Scientist: This site on the bacterial endoribonuclease YbeY mixes an exposed strand edge with hydrophobic patches, histidines and charges of both signs. A binder has to cover the greasy parts without leaving polar groups buried and unpaired. How do individual side chains meet that demand?

The target sequence is MNTGKFNRVNFEINKLTPDKTSVVFLKKIAENTVKIIKLKGFNEISIAIVCNTRMKNLNRKYRGKNETTDVLAFDYGEIFICLPQAKRQAKKIKHSLKKELAILLIHGILHLAGYNDRTKSGYNKMVKLQEDLCQRTI

The starting minibinder, 64 residues long, is MRRRLRYMIVPVQVDGETLYRLTIWLRVEDDETGLRPSITLGAQFKPSVEAARAEYRRELAELQ

Colleague: The structures and outcomes here are computed, not measured, with each change judged by how a model rates the predicted interface. Every round alters the parent sequence, meaning the best design so far.

Scientist: Take R6G, in the binder's first strand, where R6 has no steady contact with the target. What happens?

Colleague: It is predicted to be tolerated, with about the same binding, and the parent sequence stays. Glycine finds no partner either, though nearby binder Y7 now meets target D117. The arginine seems to add little in this setting.

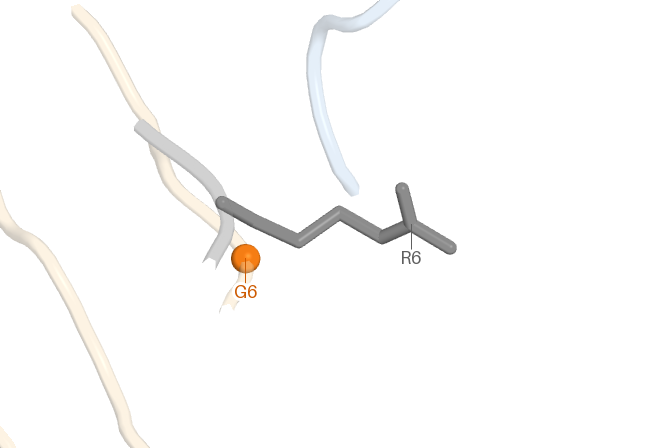
Binder R6G, with no target residue near enough to draw; close-ups show old side chains in gray, new ones in orange and target residues in blue. The close-ups each come from a single predicted structure, whose polar contacts are dashed; the discussion ignores those that don't recur across predictions.

Scientist: Binder I39, in the third strand, rests against target Y62, R63 and L72. What about I39D?

Colleague: Predicted binding is far weaker, and the model finds no convincing placement for the binder. Aspartate probably pays heavily for shedding water beside an aromatic ring and a leucine, even with an arginine nearby.

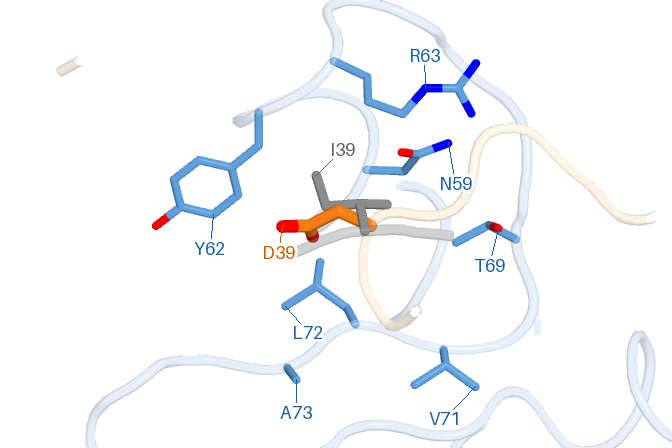
Binder I39D with target Y62, R63 and L72.

Scientist: And D15N + R21E + E29D? Binder loop residue D15 forms a salt bridge with target K94. In the second strand, R21 forms one with target E100, while E29 has no regular partner.

Colleague: That variant is much less likely to bind, by the model, and has no reliable pose. Putting glutamate opposite target E100 could cause repulsion, but D15N also removes a paired charge, and this round cannot separate the replacements.

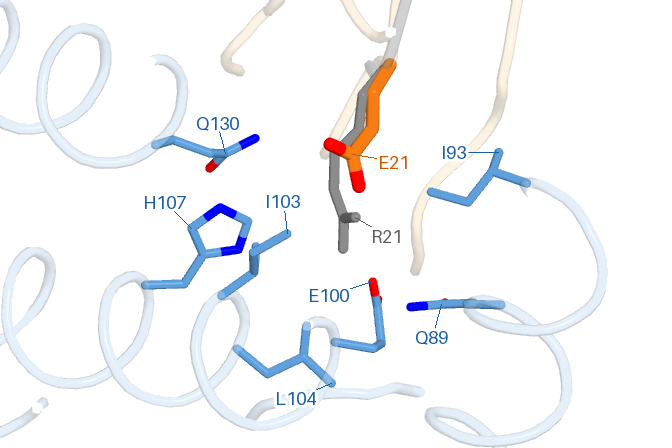
Binder R21E with target E100, I103 and L104.

Scientist: What does R21K do alone, in place of the arginine paired with target E100?

Colleague: It is predicted to be severely damaging. No dependable complex emerges, although the positive charge remains. Arginine's longer reach, or its flat group of hydrogen-bond donors, may matter as well as its charge.

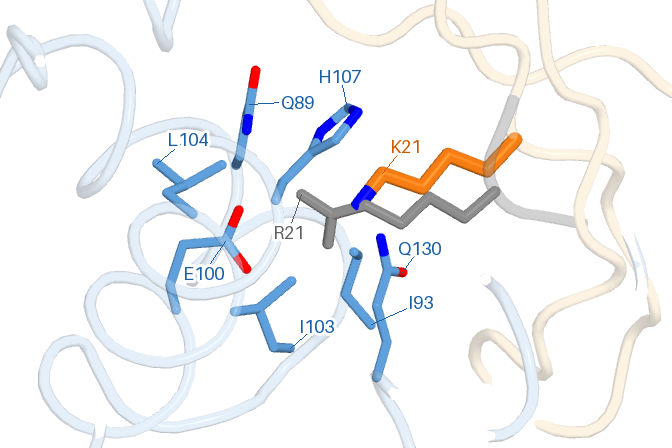
Binder R21K with target Q89, E100 and I103.

Scientist: Binder A43 sits in a loop, touching target Q89 and hydrogen-bonding to it through the backbone. How does A43E fare?

Colleague: Binding is expected to be far weaker, with the binder's position left uncertain. Glutamate may be too long for the space, and it would bring negative charge near target D70.

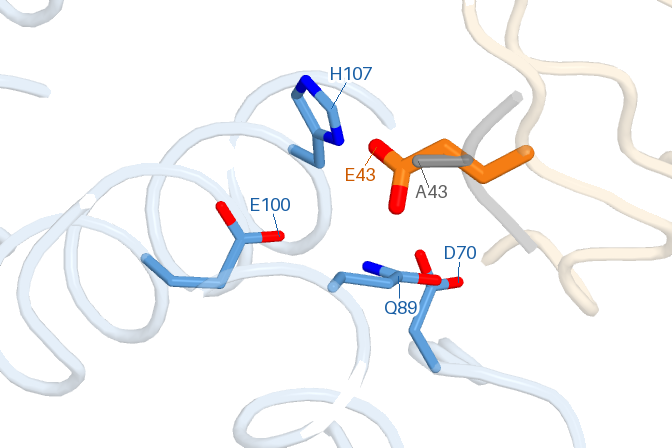
Binder A43E with target D70 and Q89.

Scientist: Back at the binder's salt bridge to target E100, what about R21N?

Colleague: By the model, binding becomes much less likely, and no clear pose remains. Asparagine can donate hydrogen bonds, but it is neutral and presumably too short to span the gap.

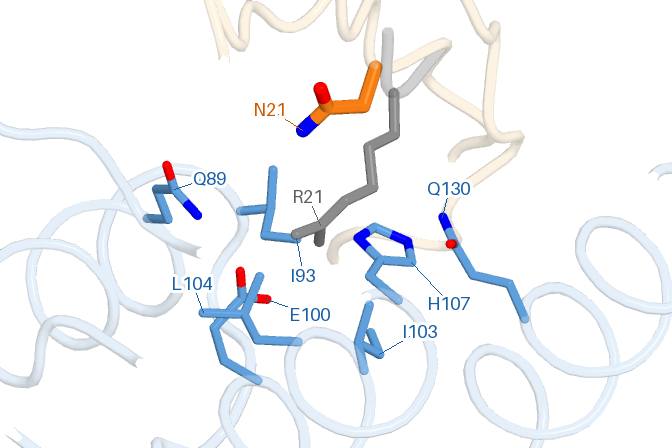
Binder R21N with target E100, I103 and L104.

Scientist: And A43K, replacing the loop alanine that lies against target Q89?

Colleague: That is predicted to be highly damaging, with no trustworthy arrangement of the chains. Since long side chains of either charge fare badly here, crowding is a likelier explanation than the sign of the charge.

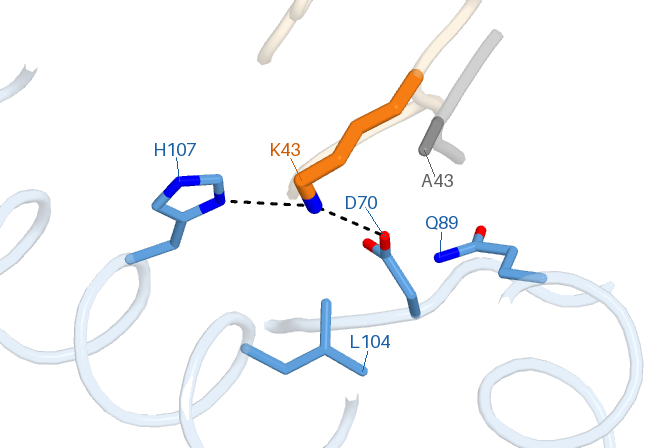
Binder A43K with target D70, Q89 and L104.

Scientist: Consider M1Y + R21I + E62R. The binder's terminal M1 grazes target Y62, R21 pairs with target E100, and E62, in the binder's helix, pairs with target K65.

Colleague: Predicted binding is much weaker, and the complex is poorly defined. Isoleucine cannot form a salt bridge, and the new arginine might repel target K65. The earlier single replacements suggest that losing R21 could be enough.

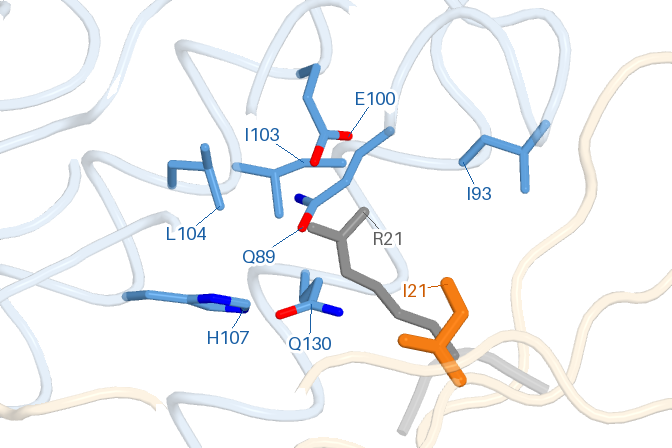
Binder R21I with target I93, E100 and I103.

Scientist: In the binder's fourth strand, F45 lies on target K92 and I93. What follows from F45Q?

Colleague: The model makes this variant far less likely to bind and cannot place it with confidence. The ring probably covers the isoleucine and the lysine's hydrocarbon stem, a job that polar glutamine does poorly.

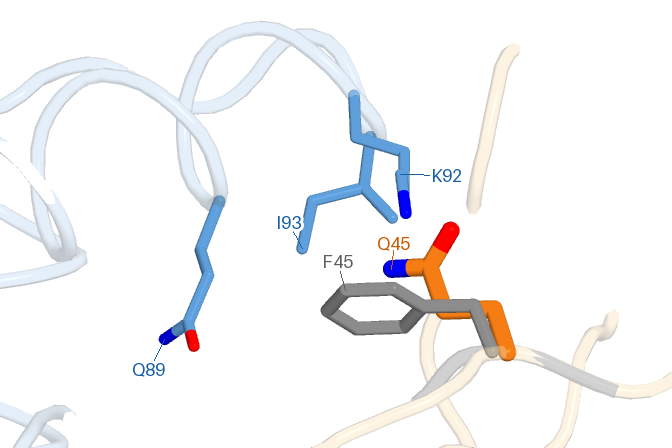
Binder F45Q with target Q89, K92 and I93.

Scientist: What about M8K? This first-strand methionine nestles among target H107, Y123, M126 and V127.

Colleague: It is predicted to be damaging, though less severely. The lysine only brushes target V127, and binder V10 and T23 lose contact with target Q130 and H107, respectively. A charged tip seems ill suited to this largely nonpolar patch.

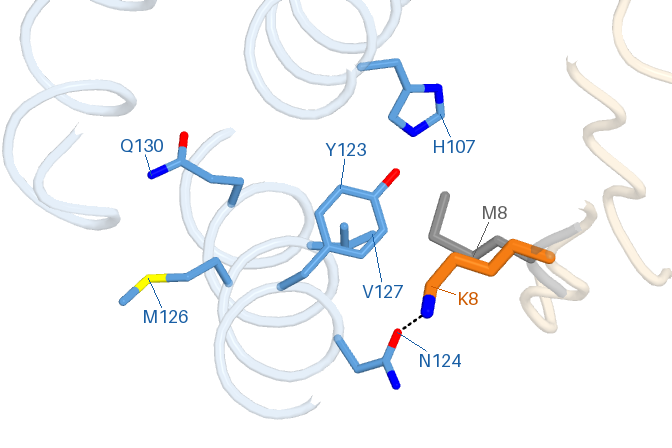
Binder M8K with target H107, Y123, M126 and V127.

Scientist: Take V14F + R21E + I39Y. Binder V14, in the first strand, touches target I93 and K94; R21 pairs with target E100; and I39 meets target Y62, R63 and L72.

Colleague: Far weaker binding is predicted, without a credible pose, so the parent sequence is still the starting one. The charge reversal is a plausible cause, which leaves open whether either aromatic replacement would fit alone.

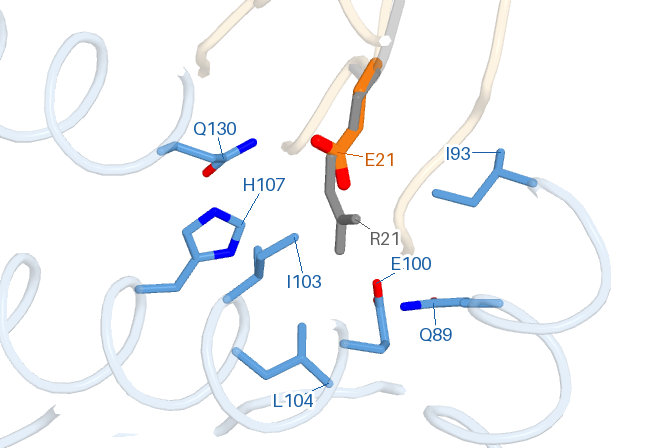
Binder R21E with target I93, E100 and L104.

Scientist: How does A43T fare, at the alanine whose backbone bonds to target Q89?

Colleague: It is predicted to be advantageous, and the variant becomes the parent sequence. Threonine hydrogen-bonds to target D70 in place of the Q89 contacts. Elsewhere, binder Y7 gains a backbone bond with target D117, and binder W25 meets target V71. Threonine is probably compact enough to fit where glutamate and lysine are not, while offering a hydroxyl to the aspartate.

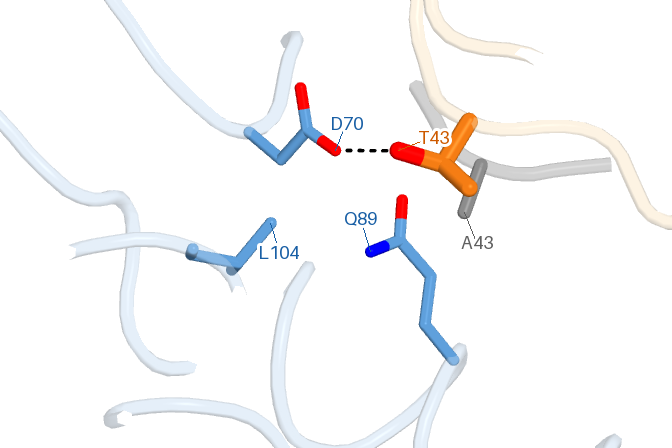
Binder A43T with target D70, Q89 and L104.

Scientist: What of P37A + G42P + T43A? Binder P37, in the third strand, touches target Y62 and F74. In the loop, the G42 backbone bonds to target T69, and T43 bonds to target D70.

Colleague: Predicted binding is stronger, and all these replacements are carried forward. A37 keeps the contact with target F74, while P42 settles against target T68, T69 and Q85. The restored A43 touches target Q89, and its backbone bonds to both D70 and Q89. Proline may stiffen the loop while adding contact surface, but no single replacement can be given the credit.

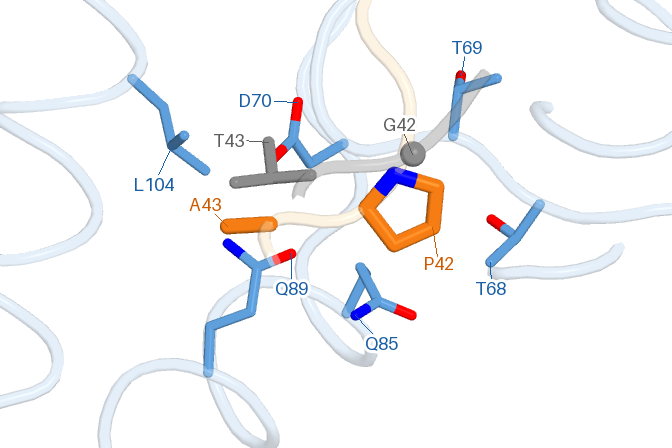
Binder G42P + T43A with target T68, T69, D70, Q85 and Q89.

Scientist: Then D15A + R36I + A37I? Binder D15 pairs with target K94. In the third strand, R36 lies against target D75 and bonds to it backbone to backbone, while A37 touches target F74.

Colleague: This one is less likely to bind, by the model, and is not kept. I36 retains the backbone bond and adds target Y115, and I37 reaches target Y62 and L72 as well as F74. However, A15 has no lasting contact, and binder V14 also loses target K94. The added packing may fail to repay the lost salt bridge, though the effects are not separated.

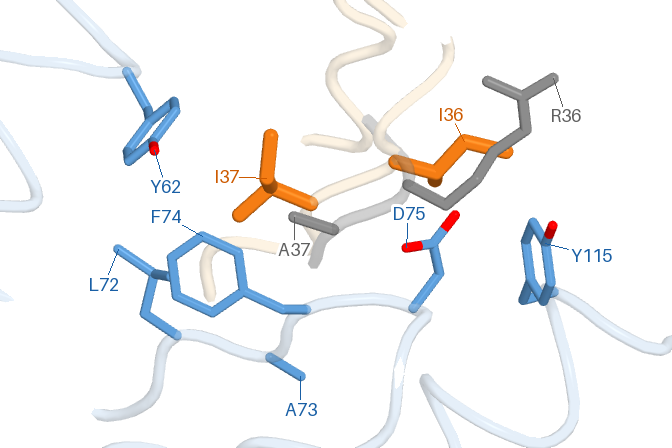
Binder R36I + A37I with target Y62, L72, F74, D75 and Y115.

Scientist: And R21K + I39A + L41R? Binder R21 pairs with target E100, I39 now touches target Y62, R63, T69 and L72, and loop residue L41 leans on target R63.

Colleague: Together they are predicted to be very damaging. K21 merely grazes target I103, and A39 keeps only target R63. R41 forms a salt bridge with target E67, which apparently cannot make up for the lost E100 pairing and the reduced hydrophobic cover.

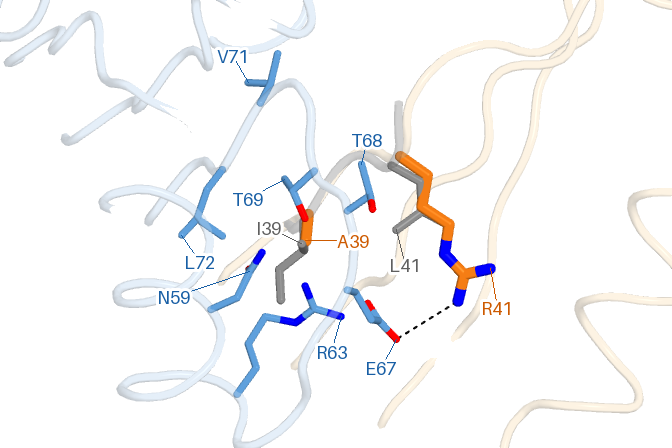
Binder I39A + L41R with target R63, E67, T69 and L72.

Scientist: Binder W25, in the second strand, sits against target H107, H111, N116 and M126. What does W25D do?

Colleague: The variant is more likely to bind, by the model, and becomes the parent sequence. D25 stays against target H107 and H111 and now hydrogen-bonds to them, while binder M8 regains contact with H107. Histidines can donate hydrogen bonds to a carboxylate, so this spot probably benefits more from a polar partner than from a large ring.

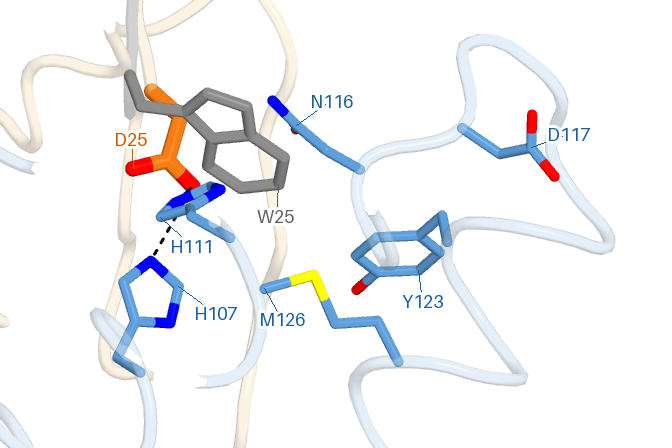
Binder W25D with target H107, H111, N116 and M126.

Scientist: What about P42Y, at the loop proline resting on target T68, T69 and Q85?

Colleague: Computed binding is far weaker, so proline stays. Tyrosine makes no steady contact and the binder shifts, with its M8 leaving target Y123 and V127 for L110 and H111. The loop may be unable to house so large a ring, or may lose the shape that proline supports.

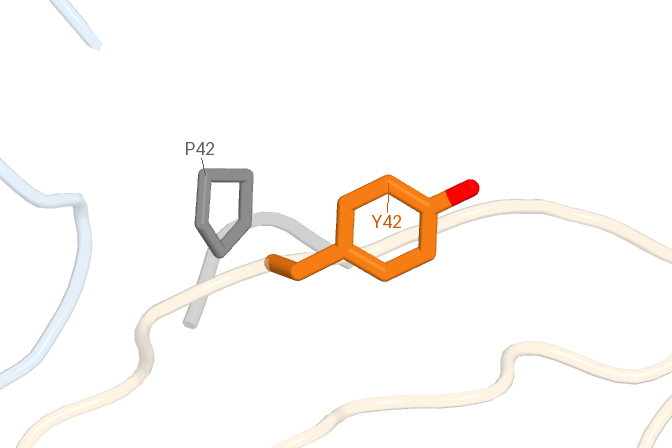
Binder P42Y, with no target residue near enough to draw.

Scientist: Which design comes out best overall?

Colleague: The one carrying W25D + P37A + G42P, with position 43 back at alanine. Its predicted binding is far stronger than the starting design's, and its interface is modelled with confidence.

Its sequence is MRRRLRYMIVPVQVDGETLYRLTIDLRVEDDETGLRASITLPAQFKPSVEAARAEYRRELAELQ

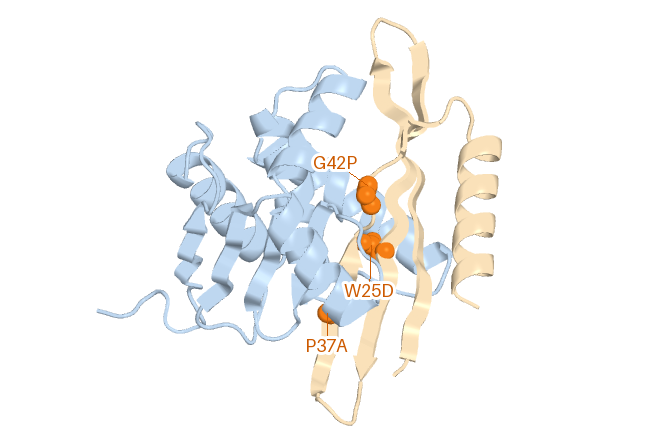
The whole final complex, with the target in pale blue, the binder in pale orange and the side chains changed from the start as orange spheres.

Scientist: So what does this target want from a binder?

Colleague: The predictions favor a strand that pairs with the target's exposed edge, here through backbone bonds from binder R36, S38 and T40 to target D75, A73, V71 and D70. Around it they favor nonpolar side chains: binder I39 on target Y62 and L72, M8 on target Y123 and V127, and F45 on target K92 and I93.

The preferred polar partners are specific: arginine at binder position 21 for target E100, and aspartate at 25 for target H107 and H111. Binder D15 opposite target K94 looks worth keeping, and so does proline at 42 together with alanine at 37, though those benefits are inferred from combined replacements. Position 43 suits a small residue such as alanine or threonine.

The predictions argue against charged or polar replacements at the hydrophobic contacts, a bulky ring at 42, long charged side chains at 43, and giving up the arginine at 21, even for lysine.